The target is 5-carboxymethyl-2-hydroxymuconate Delta-isomerase from Streptomyces.

Target sequence: MPHLVLEYSGNVRDSFDPTAVLAEVHTALTTAGGFRPQDFKSRAVRLDTYAVGDGSREQSFANLDVRTFAGKSPETKAALAEAALAVLTRAFAQTMSETSCDVSVQVTELDRASYARARSEHA

Starting nanobody, numbered sequentially along the chain: QVQLVESGGGLVQAGGSLRLSCAASGYTSSIVIVGWFRQAPGKEREGVAAMISRTGLTLYADSVKGRFTISRDKGKNTVYLQMDSLKPEDTATYYCAALSRISPNDLYLQWGQGTQVTVSS

Predicted starting complex, target first:
């Protein structure tokens, strides 16, 4: 199930490979939260249009939304957020050293009753 | 409100080893994530290794996996970076950094002053 959405403002100063960053996040979350690597569906979006604060100074941001089913303990959710945050802090190191930058991770819980999925199997 | 002081940098020949130390002081129980970053002149600052205080989980950049090890001495509030099999491309200023909790949902990133590592061929 877990769906990950990494969004970041286009003014970030880092030149990372977004696919590599997502793979590092998958590894960290697998270790911290017991997800299976094959269950992740992740995307990264560099934002051309964004606003931060009142616009009076240059600011940047990155946010990771970890979407998962409800039922995890507060401790597990904190561990997931910390593990992902460690990856993002590494990925955005240049931006965080040069600018006012806000990097955040949230765990968004979904109600199973409002979730549906269809798969196709091949092989 | 933590202070970070790096030490252990220096000049070393390729293939050699160094151990960097990061002494943390102040409200060290607030540290959630601690790590090592490096920056060579004209290059982007990059994360090298990190450790999550709660779990001890360690993360490494691909370029240093198998050569560098992050560890800690909880009794001395000190984090180490053991650097083995050093290469000239590891030449950089190395920074200790910590994400410290300042409120329930806010962590503040703090940097040390940096220590120079120079690897000669």
């Amino acid at each position: 199930m877990p769906h990950l959405v990494l969004e970041y403002s286009g003014n970030v100063r880092d030149s990372f490979d977004p696919t590599a960053v997502l793979a590092e996040v998958h590894t960290a979350l697998t270790t911290a939260g017991g997800f299976r690597p094959q269950d992740f569906k992740s995307r990264a979006v560099r934002l051309d249009t964004y606003a931060v604060g009142d616009g009076s100074r240059e600011q940047s941001f990155a946010n990771l939304d970890v979407r998962t089913f409800a039922g995890k303990s507060p401790e597990t959710k904190a561990a997931l957020a910390e593990a992902a945050l460690a990856v993002l802090t590494r990925a955005f190191a240049q931006t965080m050293s040069e600018t006012s930058c806000d990097v955040s991770v949230q765990v968004t819980e979904l109600d199973r009753a409002s979730y549906a999925r269809a798969r196709s199997e091949h092989a | 409100q933590v202070q970070l002081v790096e030490s252990g940098g220096g000049l070393v020949q390729a293939g050699g080893s160094l151990r960097l130390s990061c002494a943390a002081s102040g409200y060290t129980s607030s540290i959630v994530i601690v790590g090592w970053f490096r920056q060579a002149p004209g290059k982007e600052r990059e994360g090298v290794a990190a450790m999550i205080s709660r779990t001890g989980l360690t993360l490494y950049a691909d370029s240093v996996k198998g050569r560098f090890t992050i560890s800690r001495d909880k009794g001395k509030n000190t984090v180490y970076l053991q650097m083995d099999s050093l290469k000239p491309e590891d030449t950089a200023t190395y920074y200790c950094a910590a994400l410290s909790r300042i409120s329930p949902n806010d962590l503040y990133l703090q940097w040390g002053q940096g220590t120079q590592v120079t690897v000669s061929s």

Every structure here comes from a model, and every effect on binding is predicted from those modelled interfaces rather than measured.

The first mutant has methionine in place of Leu57, in the binder's CDR2. It comes out ahead of the starting design in the prediction. Leucine rests only on the target's Thr31, while methionine also reaches Ala28 and Ala83. A longer, unbranched side chain probably fits better across the shallow surface these small helix residues make. This mutant becomes the running best.

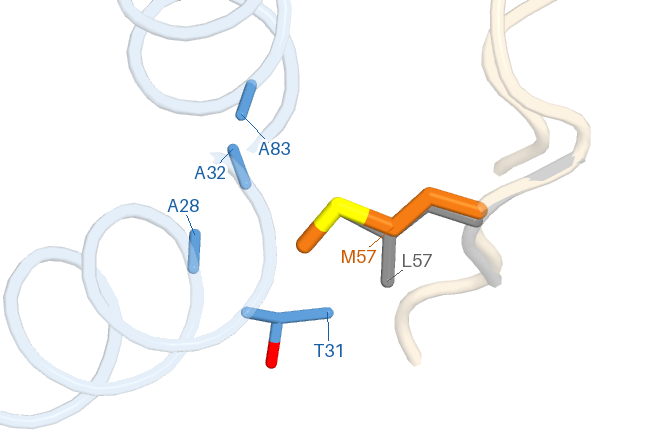
Methionine in place of Leu57 near the target's Ala28, Thr31, Ala32 and Ala83, with the old side chain gray, the new one orange and target residues blue. Each close-up shows one of several predicted models, with close polar atoms joined by dashes; the text follows the consensus of the predictions, so the two can differ.

Isoleucine in place of Thr55, also in CDR2, gives a predicted gain. Threonine only grazes the target's Ala79, whereas isoleucine settles against Ala32, and the binder's Arg54 picks up contact with the target's Ala78. Trading a hydroxyl for more hydrocarbon plausibly suits an alanine neighbor. The edit joins Met57 in the running best.

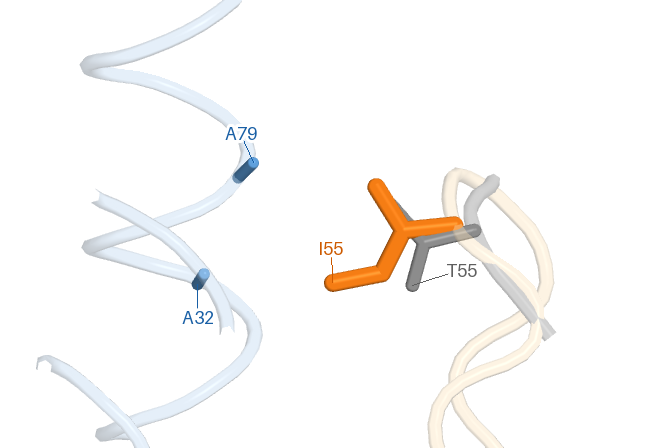
Isoleucine in place of Thr55, with the target's Ala32 and Ala79.

With serine in place of Leu109, in CDR3, predicted affinity is lower. Leucine lies against the target's Met96, and the short, polar serine finds no lasting partner. The binder's Trp111 and Phe37 also lose touch with the target's Ser97 and Arg90, respectively. Although the binder's Leu59 gains the target's Val87, that apparently cannot make up for uncovering the methionine. Leu109 stays.

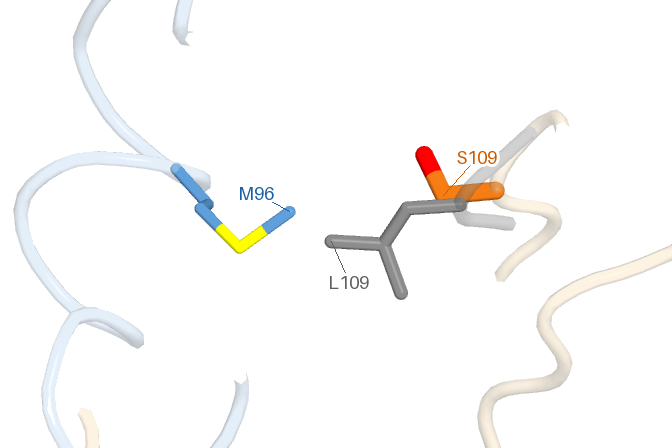
Serine in place of Leu109, with the target's Met96.

Glycine in place of Ser29, in CDR1, leaves the prediction about where it was. Neither residue makes steady contact with the target, so there is probably little to gain or lose. The running best keeps serine.

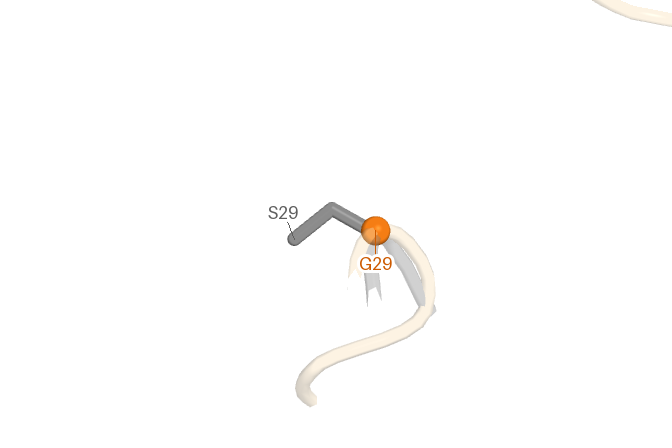
Glycine in place of Ser29, with no target residue close enough to draw.

The next mutant combines valine in place of Ile52 in CDR2 with phenylalanine in place of Leu99 and arginine in place of Tyr108 in CDR3. By the model, it is more likely to bind than the running best. Valine keeps the target's Glu82 but gives up Ala83 and Ala86. Phenylalanine keeps the target's Thr89 and trades Leu85 for Met96, whose sulfur-bearing side chain is a good partner for an aromatic ring. Position 108 has no steady contact before or after.

Elsewhere, the binder's Arg45 forms a backbone-to-backbone hydrogen bond with the target's Gln94. The target's Arg90 leaves the binder's Phe37, meets Ala50 and hydrogen bonds to the backbone of Gly47. This suggests a better seating of the framework, though no single edit can take the credit. All three are carried forward.

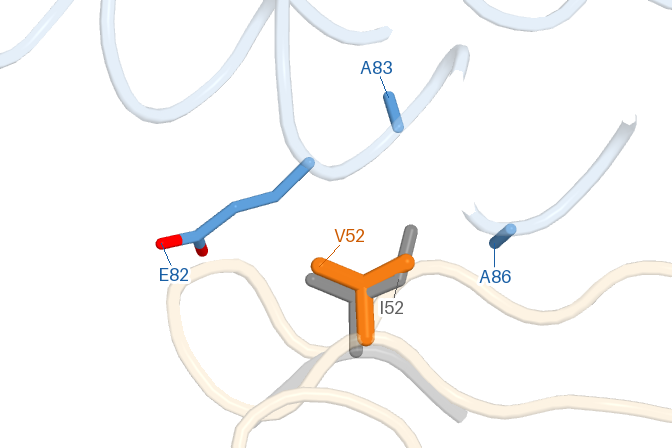
Valine in place of Ile52, with the target's Glu82, Ala83 and Ala86.

Glutamine in place of Ala50, tryptophan in place of Met57 and phenylalanine in place of Leu59, all in CDR2, together bring a predicted loss. Glutamine hydrogen bonds to the target's Thr89 and the backbone of Ala86. However, tryptophan lacks methionine's contact with the target's Ala83, and phenylalanine moves from Ala86 and Val87 to Glu24 and Arg90. The recently gained backbone bonds of the binder's Arg45 and Gly47 disappear. The combined bulk may hold the binder off the helices, and the edits are dropped.

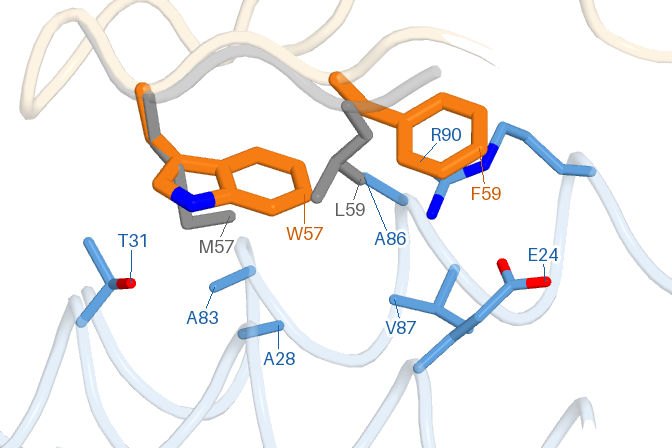
Tryptophan in place of Met57 and phenylalanine in place of Leu59, with the target's Glu24, Ala28, Thr31, Ala83, Ala86, Val87 and Arg90.

Tryptophan in place of Ile33, in CDR1, comes out far behind in the prediction. Isoleucine sits on the target's Leu85 and Ala86, while tryptophan shifts to Ala86 and Thr89. The binder's Gly47 and Ala50 lose the target's Arg90, and its Arg54 loses packing against Glu75. Such widespread changes suggest that the large ring disturbs the fit at the center of the interface. Ile33 is retained.

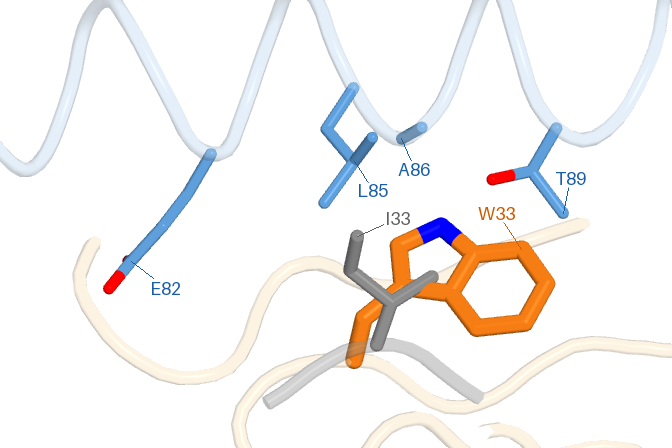
Tryptophan in place of Ile33, with the target's Glu82, Leu85, Ala86 and Thr89.

Isoleucine in place of Ser53, in CDR2, makes no appreciable difference to predicted affinity. Neither side chain holds a contact with the target, so the added hydrocarbon seems to have nothing to cover. The running best is unchanged.

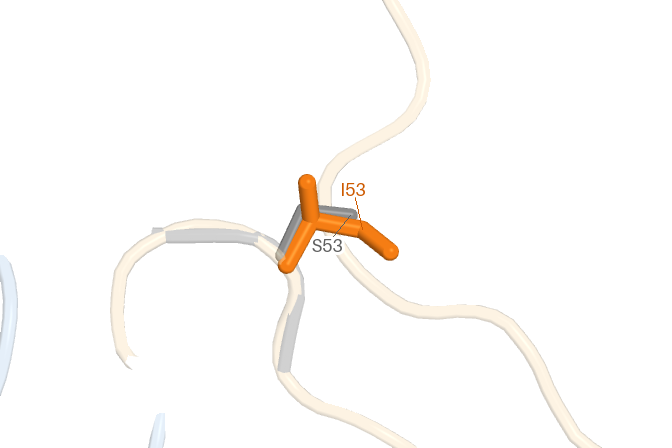
Isoleucine in place of Ser53, with no target residue near enough to show.

A mutant with threonine in place of Val32 and valine in place of Ile33 in CDR1, plus glutamate in place of Leu107 in CDR3, is computed to be strongly unfavorable. Threonine still touches the target's Glu82. The shorter valine keeps Ala86 but no longer reaches Leu85, and glutamate loses the faint contact that the binder's Leu107 has with that same leucine. The binder's Phe99 now meets Leu85, but its Arg45 and Gly47 each lose a backbone bond. Poorer cover of the target's leucine may contribute, as may added negative charge near an acidic stretch of helix. These effects cannot be separated, and none of the edits is kept.

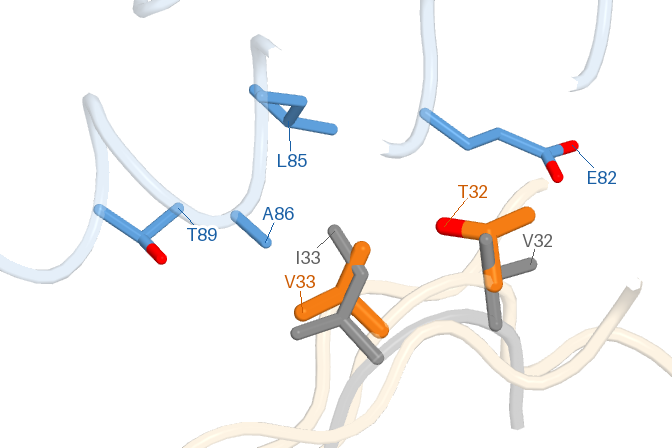
Valine in place of Ile33 and threonine in place of Val32, with the target's Glu82, Leu85, Ala86 and Thr89.

Serine in place of Arg54, proline in place of Leu107 and phenylalanine in place of Leu109 produce a large predicted loss. In the running best, Arg54 lies along the target's Ala78 and Ala79 and forms salt bridges with Glu75 and Glu82. Serine offers only a hydrogen bond to Glu82. Proline makes no steady contact, while the new phenylalanine keeps the target's Met96 and adds Thr89. The binder's Arg45 and Gly47 again each lose a backbone bond. Removing the arginine is a likely cause, though the CDR3 edits may share the blame. The mutant is set aside.

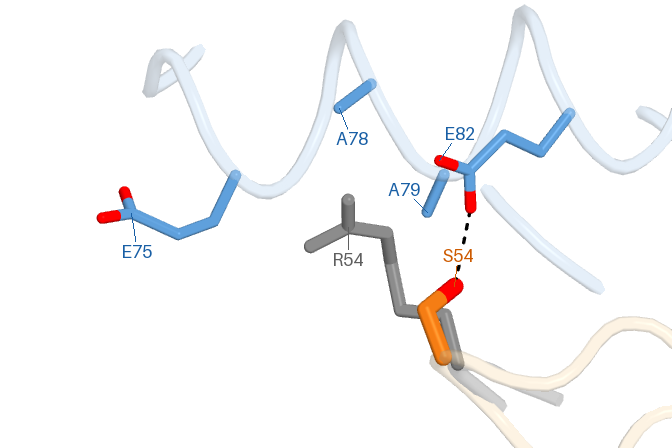
Serine in place of Arg54, with the target's Glu75, Ala78, Ala79 and Glu82.

With glutamate in place of Met57, the binder is less likely to bind, by the model. Glutamate holds on to the target's Thr31 but not Ala28 or Ala83, and the salt bridge from the binder's Arg54 to Glu75 breaks. A carboxylate is costly to bury and probably gets little in return from this mostly nonpolar patch. Methionine remains.

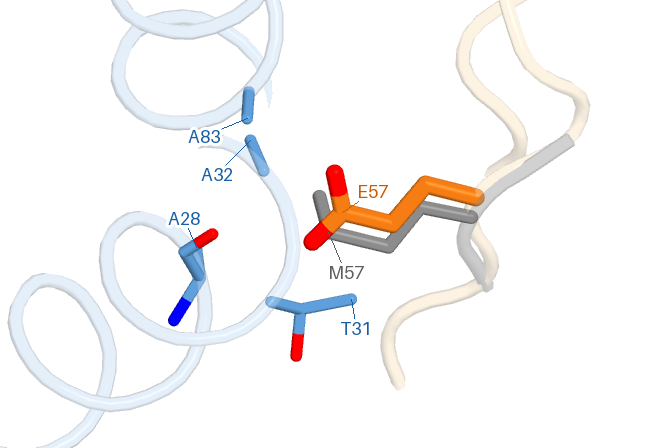
Glutamate in place of Met57, with the target's Ala28, Thr31, Ala32 and Ala83.

Histidine in place of Val52 is computed to be unfavorable. It adds a hydrogen bond to the target's Glu82, which valine simply rests against. Yet the binder's Val32 loses contact with that glutamate, and its Arg54 loses the salt bridge to Glu75. The ring may crowd its neighbors at a cost greater than the new bond is worth. The running best keeps valine.

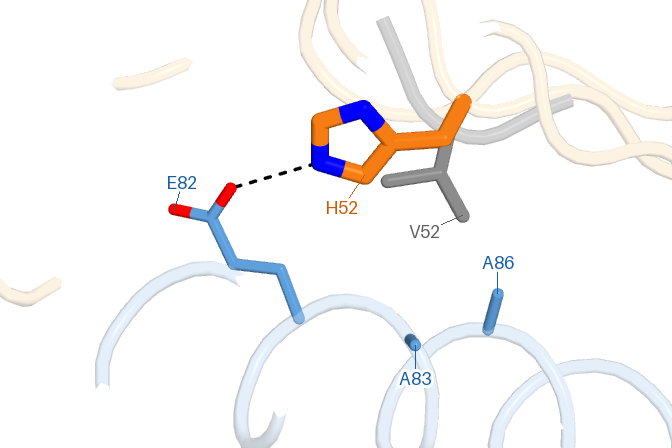
Histidine in place of Val52, with the target's Glu82, Ala83 and Ala86.

Isoleucine in place of Leu59 comes out roughly level in the prediction. Both cover the target's Ala86 and Val87. Isoleucine also reaches Arg90, but the binder's Ala50 loses that contact, so the exchange looks even. Leucine stays.

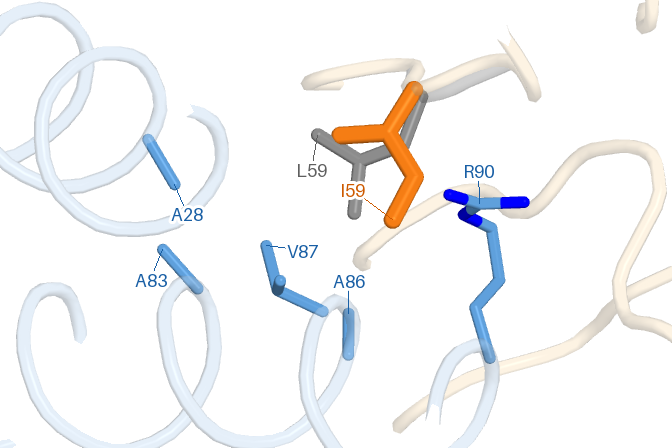
Isoleucine in place of Leu59, with the target's Ala28, Ala83, Ala86, Val87 and Arg90.

Predicted affinity is lower with glycine in place of Arg54. The salt bridges to the target's Glu75 and Glu82 vanish, along with the packing on Ala78 and Ala79. The binder's Ile55 also leaves the target's Ala32, and its Gly47 loses the bond to Arg90. Made alone, this edit supports the inference that arginine's reach and positive charge matter here, although glycine may also loosen the loop. Arg54 is kept.

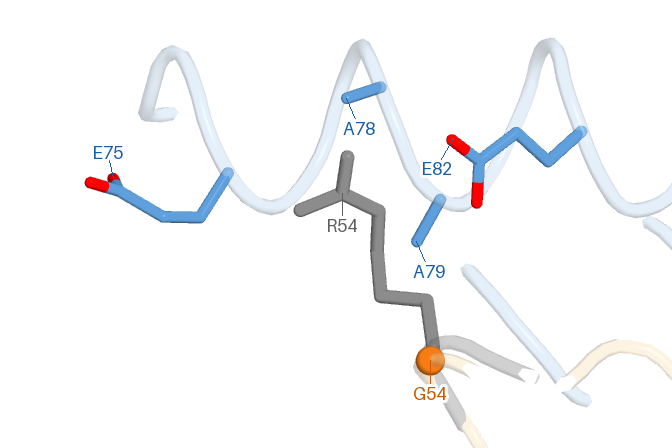
Glycine in place of Arg54, with the target's Glu75, Ala78, Ala79 and Glu82.

Tyrosine in place of Arg54, tyrosine in place of Leu59 and histidine in place of Arg101 in CDR3 leave the mutant far behind in the prediction. The model cannot place it reliably on the target, so there are no new contacts to interpret. Both arginines form salt bridges with the target's Glu82 in the running best, and neither tyrosine nor a mostly neutral histidine supplies their charge. That is a plausible but unconfirmed explanation, and the edits are discarded.

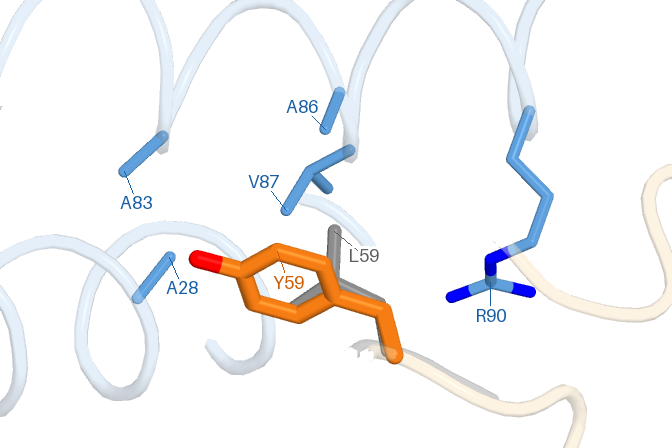
Tyrosine in place of Leu59, with the target's Ala28, Ala83, Ala86, Val87 and Arg90.

The best design overall is the fifth mutant, carrying Val52, Ile55, Met57, Phe99 and Arg108. It comes out far ahead of the starting design in the prediction, and its interface is modelled with confidence.

Final sequence: QVQLVESGGGLVQAGGSLRLSCAASGYTSSIVIVGWFRQAPGKEREGVAAMVSRIGMTLYADSVKGRFTISRDKGKNTVYLQMDSLKPEDTATYYCAAFSRISPNDLRLQWGQGTQVTVSS

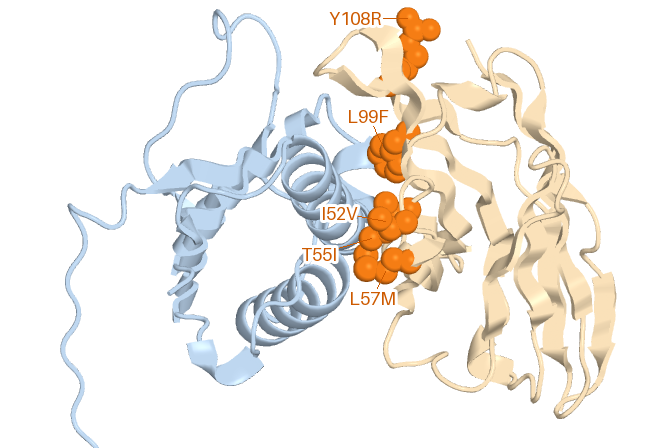
The whole final complex, with the target pale blue, the binder pale orange and side chains that differ from the start as orange spheres.

Against this target, the predictions favor positive charge beside the acidic helix residues, with binder Arg54 spanning the target's Glu75 and Glu82 and binder Arg101 also pairing with Glu82. On the alanine-rich surface, they favor moderately sized hydrophobic side chains at the binder's positions: methionine at 57, isoleucine at 55 and 33, and leucine or isoleucine at 59. The target's Met96 appears to need nonpolar cover, supplied by binder Leu109 and Phe99. The favored design also has Val52 against the target's Glu82, and framework backbone bonds from Arg45 and Gly47 to the target's Gln94 and Arg90.

The predictions argue against tryptophan at binder position 33, histidine at 52, glutamate at 57, serine at 109 and removal of Arg54. The edits tried at 29 and 53, which lack steady target contact, change little. A new hydrogen bond is no assurance of a predicted gain when the surrounding salt bridges and backbone bonds give way.